Mutating a nanobody against a DUF3889 domain-containing protein

The target was a DUF3889 domain-containing protein from Bacillaceae: MKLLRTVPFLLLIGIFYWTIGVQAQIPPYAKWGQVAMKETKERYPNADIIDYHHIGRDTGTSTSTEKFKLWLKEDTREFGLLITITFDKQTEEIIDITSGETTRQQYNRV

The starting nanobody, numbered sequentially along its chain, was: DVQLQASGGGSVQAGGSLRLSCVASQNVSSFYVTGWYRQVPGSQRERVALIPRKNIISAGSVEGRFTISRDNAKNSIYLQMNNLKPEDSAVYYCRALRLLTYWGQGTQVTVSS

Predicted complex (target, then binder):
Amino acid sequence: MKLLRTVPFLLLIGIFYWTIGVQAQIPPYAKWGQVAMKETKERYPNADIIDYHHIGRDTGTSTSTEKFKLWLKEDTREFGLLITITFDKQTEEIIDITSGETTRQQYNRV
Amino acid sequence: DVQLQASGGGSVQAGGSLRLSCVASQNVSSFYVTGWYRQVPGSQRERVALIPRKNIISAGSVEGRFTISRDNAKNSIYLQMNNLKPEDSAVYYCRALRLLTYWGQGTQVTVSS
């Protein structure tokens, strides 16, 4: 294909910026996802966590919020669990956690 | 299951002091946040003081008159209330947070003029 001379140059620049911009870092919400997973396993010891997603973040002036959804399977039922973790941006201390069970339909909308 | 037992309330004259205690049925260090709230009848619960899990063993609140602290060895959190005023009269509740929120049963504080 003709335009490869410009495409390789842009690809090299793009790849270079991509690798520089994508440092080998853990996503900023990963710490809070580990909290969500751990607390879910402790609250629902007989459930399997078969789906897990980070679904949102709200950043305030002094606090931030991370939102997750989990799909759980117990012996007799399956259900979703929405977890919201609020923490102090400076200290990274958790100041609130809320959770709620969902139906499949509610889970799929978020 | 988590249970919180609040105590230490009572009647005191303005300018006096009280120390509230809350004993948890599980390791108090296992909660992400512990704290004290208060409620006057007809009002919503008001946050008084929080203490996060990490290495903070005490914090000031309410114009510096109250100090929250935690004793992990006794599975307890405390609220030291100094220079009490009649407007501090309320039922005081301890709260502990994990995936769920847990509340103590409350302890009445009454401050007379």

All structures and binding effects here were inferred by computation rather than observed.

Trial 1, P52H: predicted binding deteriorated versus the baseline, the best design so far and at this point the starting nanobody. In CDR2, P52 had rested against the target's E93, whereas the histidine variant could not be placed reliably. A small, rigid proline may have suited this spot better than a bulkier, polar ring. P52 stayed.

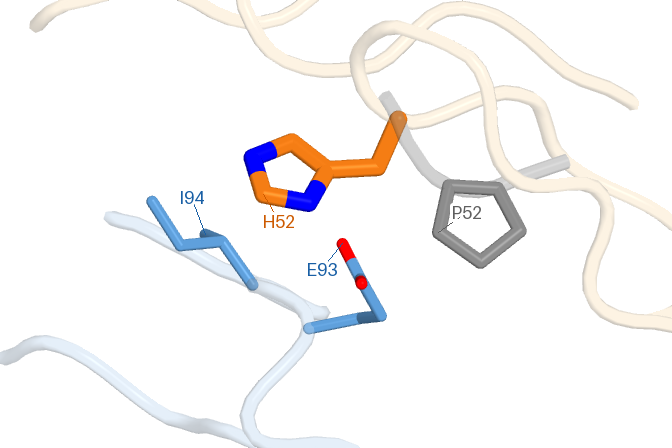
P52H beside target E93 and I94, with the old side chain in gray, the new one in orange and target residues in blue. Here and below, any dashes link polar atoms that lie close in one sampled model; the text goes by what most predictions agree on, which may be fewer bonds.

In trial 2, the Y32W and K54A variant was predicted to bind more tightly than the baseline. In CDR1, W32 kept the tyrosine's packing against target V35, E39, I94 and I97 and its hydrogen bond to E39, and its larger ring plausibly covered this mostly hydrophobic patch better. In CDR2, A54 gave up the lysine's packing and backbone hydrogen bond with target E93. Elsewhere, the binder's L99 gained a backbone hydrogen bond to E39, its V33 eased off target I95, and its R53 approached the like-charged target K38. Both mutations were carried forward, their separate effects unknown.

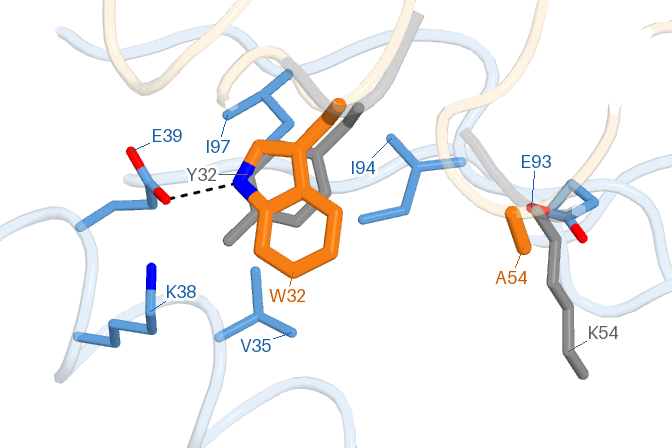
Y32W and K54A with target V35, K38, E39, E93, I94 and I97.

Trial 3 altered the binder by T101S, and its predicted grip on the target tightened. This CDR3 threonine had only grazed target I97, and serine made no lasting contact. The binder's R53 no longer sat near target K38, which may have relieved some repulsion, though the contacts did not show how losing a methyl group caused that. S101 joined the baseline.

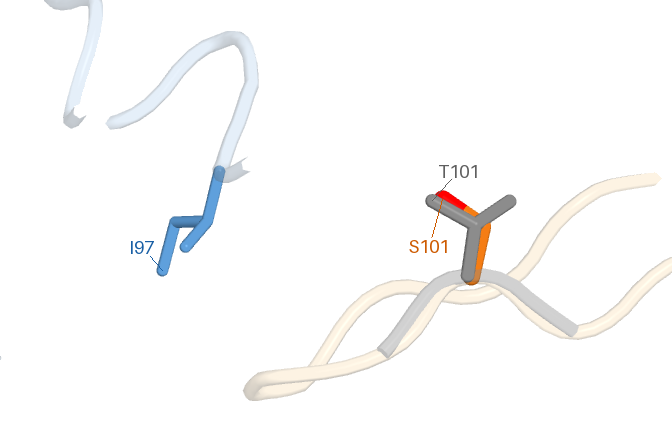
T101S near target I97.

In trial 4, the L100G variant performed far worse than the baseline in the predictions. L100, in CDR3, had only brushed target R43 and S99, yet with glycine no dependable binding arrangement emerged. Such light contacts hardly explained the loss, so glycine may have made the loop too flexible. The mutation was dropped.

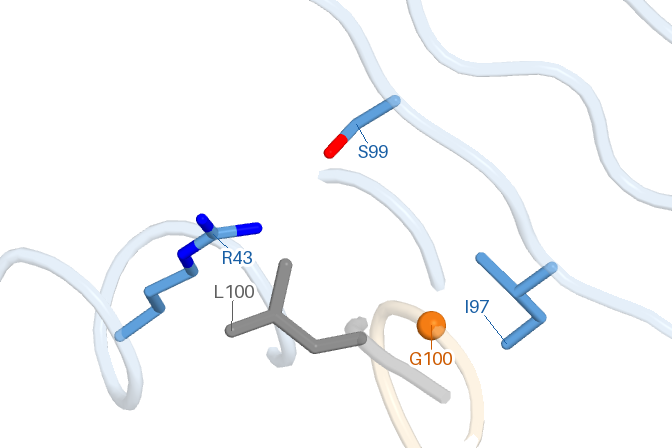
L100G with target R43, I97 and S99.

When A54Y and R98Y were introduced in trial 5, the modelled complex was weaker. The binder's A54 had lain at the fringe of target E93, and R98, in CDR3, at the fringe of E39 and I97. The variant bound in a different position, with Y54 packing against and hydrogen-bonding to target K41, and Y98 making a backbone hydrogen bond to target Q34. These contacts thus belonged to another, less favored arrangement, and neither tyrosine was kept.

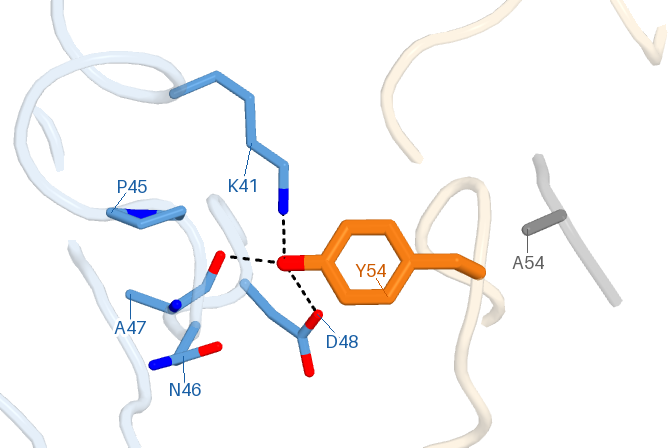
A54Y with target K41, P45, N46, A47 and D48, the old binder laid onto the new pose.

Trial 6, L50M, L99I and L100S: computed binding declined versus the baseline. In CDR2, M50 packed against target I95, which leucine had only skimmed. In CDR3, I99 retained the packing on target E39, R43, I83 and S99 and added T40, but kept its backbone hydrogen bond only to S99, losing the one to E39. S100 lost the slight contact with R43. Branching closer to the backbone at 99, or the smaller side chain at 100, could have outweighed the added packing. All three were discarded.

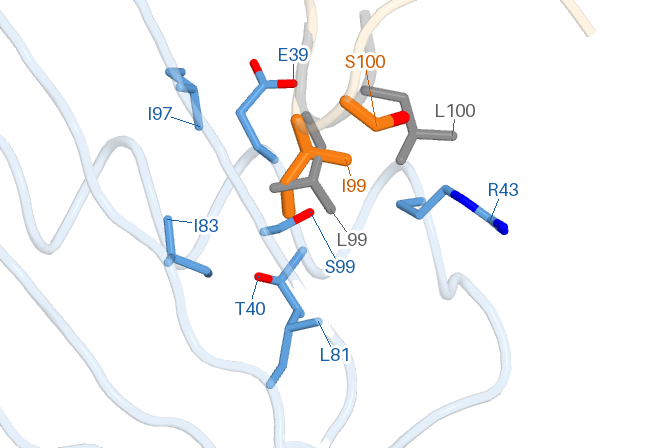
L99I and L100S with target E39, T40, R43, I83, I97 and S99.

The variant of trial 7, carrying R95L and R98N, was expected to bind much less tightly than the baseline. The binder's R95, in CDR3, had formed a salt bridge with target D96, while R98 lightly touched target E39 and I97. The variant had no convincing placement. Removing positive charges that faced an acidic surface was a likely cause, and both arginines stayed.

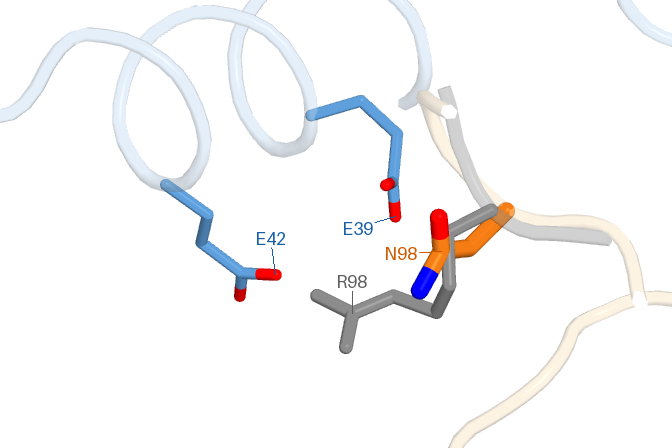
R98N near target E39 and E42, with the variant laid onto the earlier design's pose.

Trial 8 changed the binder by L100Q, which loosened its predicted grip. Glutamine formed a hydrogen bond to target R43, where leucine had made only glancing contact with R43 and S99. The new bond apparently did not make up for putting a flexible polar side chain in place of a hydrophobic one. Leucine remained in the baseline.

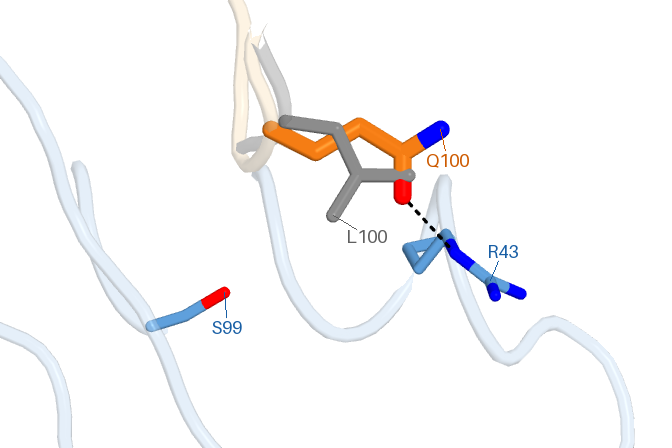
L100Q with target R43 and S99.

In trial 9, the R95E and R98K variant was predicted to perform far worse than the baseline, and its position on the target was uncertain. Glutamate replaced the salt-bridge partner of target D96 with a like charge, while lysine preserved the positive charge near target E39. Together with trial 7, this pointed to a need for R95, although R98 had changed both times. Neither mutation was kept.

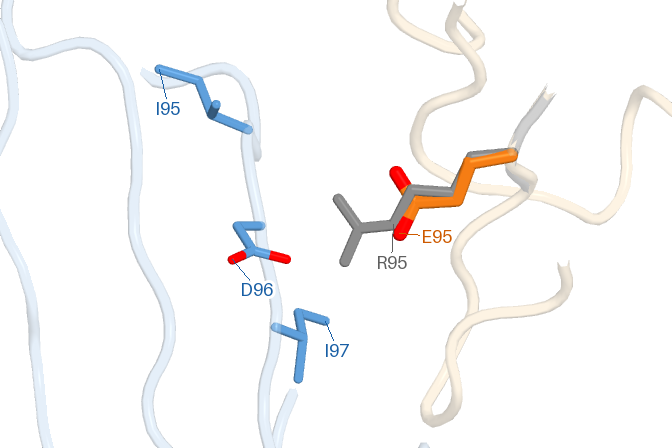
R95E near target I95, D96 and I97, with the variant laid onto the earlier design's pose.

With P52K and L99N introduced in trial 10, the computed complex was much weaker and had no well-defined arrangement. Lysine's charge might seem to suit target E93, but it replaced the proline that packed there. Asparagine put a short polar group where the binder's L99 had nestled among target E39, R43, I83 and S99. Either mutation could have been responsible, and both were dropped.

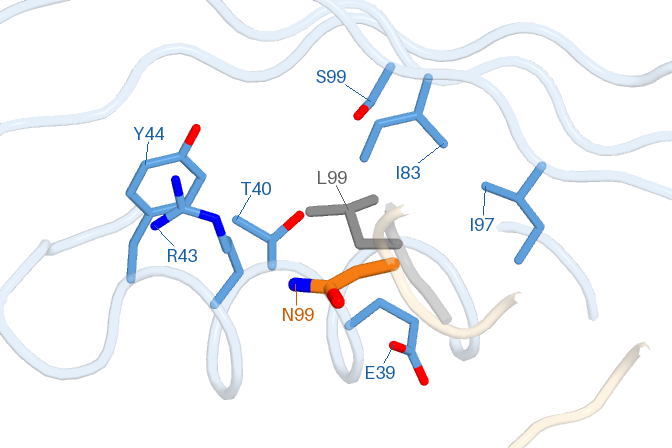
L99N with target E39, R43, Y44, I83 and S99, the variant laid onto the earlier design's pose.

Trial 11, V33T and L100Y: predicted binding improved over the baseline. In CDR1, V33 had settled back against target I95, whereas T33 only grazed I94 and I95. Y100 turned leucine's marginal contacts into packing against target R43 and S99 and added a hydrogen bond to target Y44. The binder's A54 and N55 also gained hydrogen bonds to target E93. Unlike glutamine, tyrosine offered a broad ring as well as a polar tip, a plausible source of the gain, though it was not tested alone. Both mutations were carried forward.

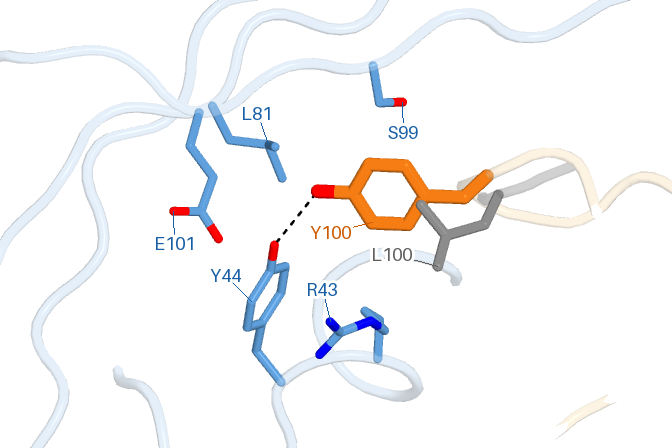
L100Y with target R43, Y44, L81, S99 and E101.

In trial 12, the L99M variant was modelled as binding far less tightly than the baseline. Methionine still packed against target E39, R43 and S99, but lost leucine's contacts with Y44 and I83 and the backbone hydrogen bond to S99. The hydrogen bonds from the binder's A54 and N55 to target E93 also disappeared. Since both side chains are hydrophobic, the site seemed to need leucine's particular shape. L99 was retained.

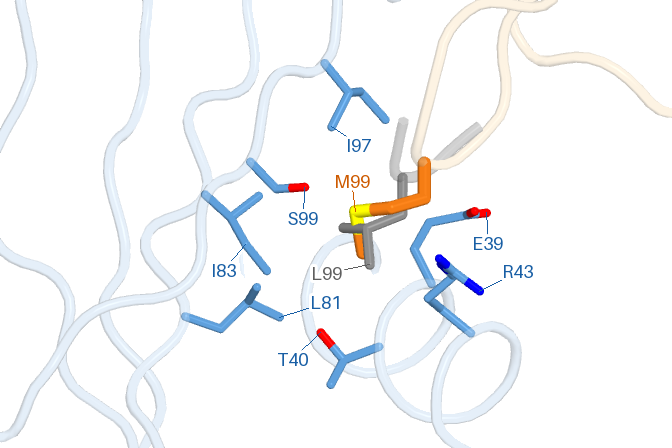
L99M with target E39, T40, R43, I83, I97 and S99.

Trial 13 altered the binder by A54N and R98A, and its expected grip loosened sharply. In the baseline, A54 made a backbone hydrogen bond to target E93, and R98 by now formed salt bridges with target E39 and E42, despite lying near the like-charged K38. The variant found no reliable placement. Losing those salt bridges was a likely cost, though the larger side chain at 54 may have contributed. The baseline was unchanged.

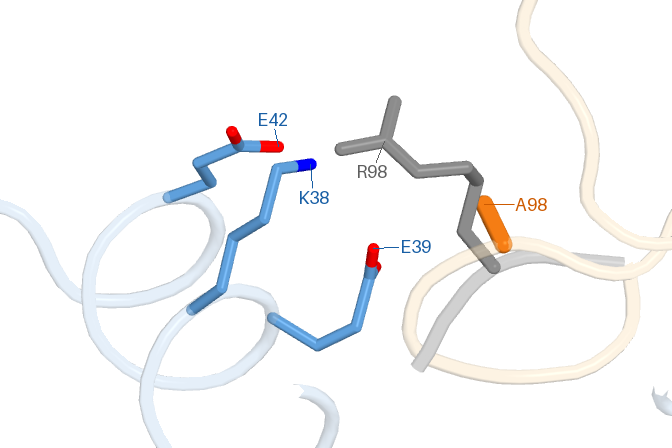
R98A near target K38, E39 and E42, with the variant laid onto the earlier design's pose.

In trial 14, the I57K and L97V variant performed better than the baseline in the predictions. In CDR2, I57 had packed against target I95, while lysine held no consistent contact. In CDR3, V97 kept leucine's packing on target I97 but not on D96. The binder's Y100 gained packing against target Y44, while A54 and N55 lost some of their hold on target E93. These mostly reduced contacts did not explain the improvement. Both mutations entered the baseline.

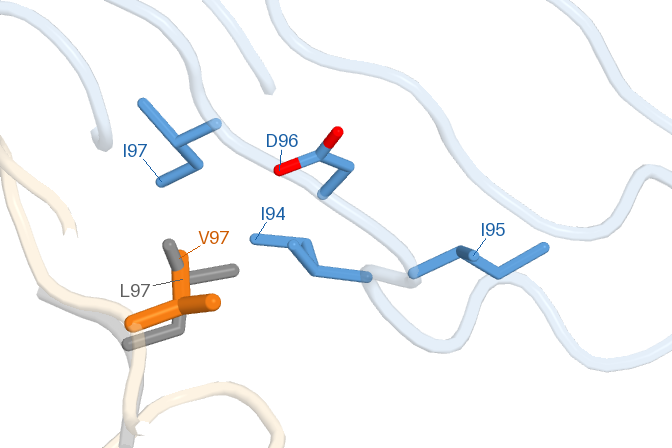
L97V with target I94, I95, D96 and I97.

When R53K, I56P and S58Y were introduced into CDR2 in trial 15, the predicted complex was tighter. K53 made a backbone hydrogen bond to target E93, which arginine had scarcely reached, and the binder's A54 and N55 recovered their lost contacts with E93. Positions 56 and 58 had no persistent target contact before or after. The mutations may together have shaped the loop around E93, perhaps with proline stiffening it. All three were kept.

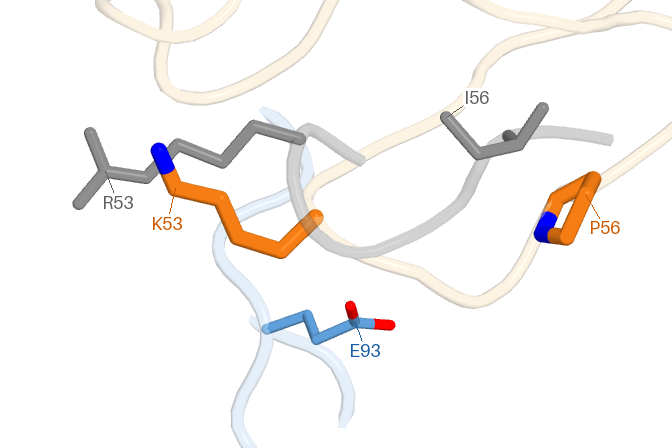
R53K and I56P near target E93.

Trial 16, L99E and Y100H: predicted binding deteriorated greatly versus the baseline, leaving no credible placement. Glutamate put a negative charge where leucine had packed beside target I83 and the acidic E39. Histidine shortened the side chain that had lain against target R43 and S99 and hydrogen-bonded to Y44. The two effects could not be separated, and neither mutation was kept.

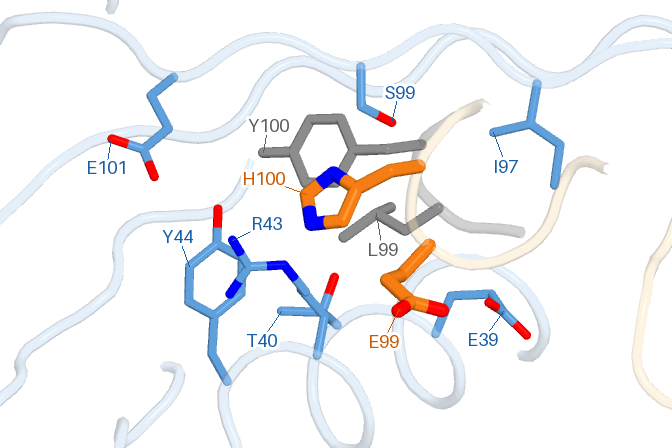
L99E and Y100H with target E39, R43, Y44 and S99, the variant laid onto the earlier design's pose.

The best design overall came from trial 15 and carried Y32W, V33T, R53K, K54A, I56P, I57K, S58Y, L97V, L100Y and T101S. It was predicted to bind far better than the starting nanobody, with a confidently modelled interface. In that model, T33 and K57 both packed against target I95, and K57 formed a salt bridge with target D88, which it had not done when introduced.

Its sequence was: DVQLQASGGGSVQAGGSLRLSCVASQNVSSFWTTGWYRQVPGSQRERVALIPKANPKYAGSVEGRFTISRDNAKNSIYLQMNNLKPEDSAVYYCRAVRLYSYWGQGTQVTVSS

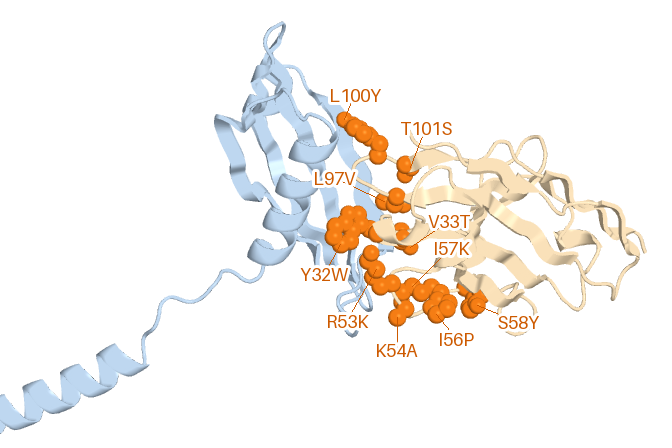
The whole final complex, with the target in pale blue, the binder in pale orange and side chains that differ from the start as orange spheres.

For this target, the predictions favored hydrophobic anchors flanked by positive charges. On the binder, that meant a large aromatic at 32 against target V35, I94 and I97, leucine at 99 against target I83 and its neighbors, and tyrosine at 100 reaching target R43 and Y44. Valine sufficed at 97. Arginines at 95 and 98 paired with target D96 and with E39 and E42, respectively. CDR2 did best with proline at 52 and alanine at 54, in a loop that held target E93 largely through backbone hydrogen bonds from residues 53 to 55.

The predictions disfavored replacing P52, R95, R98 or L99, even with methionine in the last case, and putting glycine or a nonaromatic polar residue at 100. Only P52H, L99M, L100G and L100Q were isolated among those losses, so the other warnings rested on combined mutations.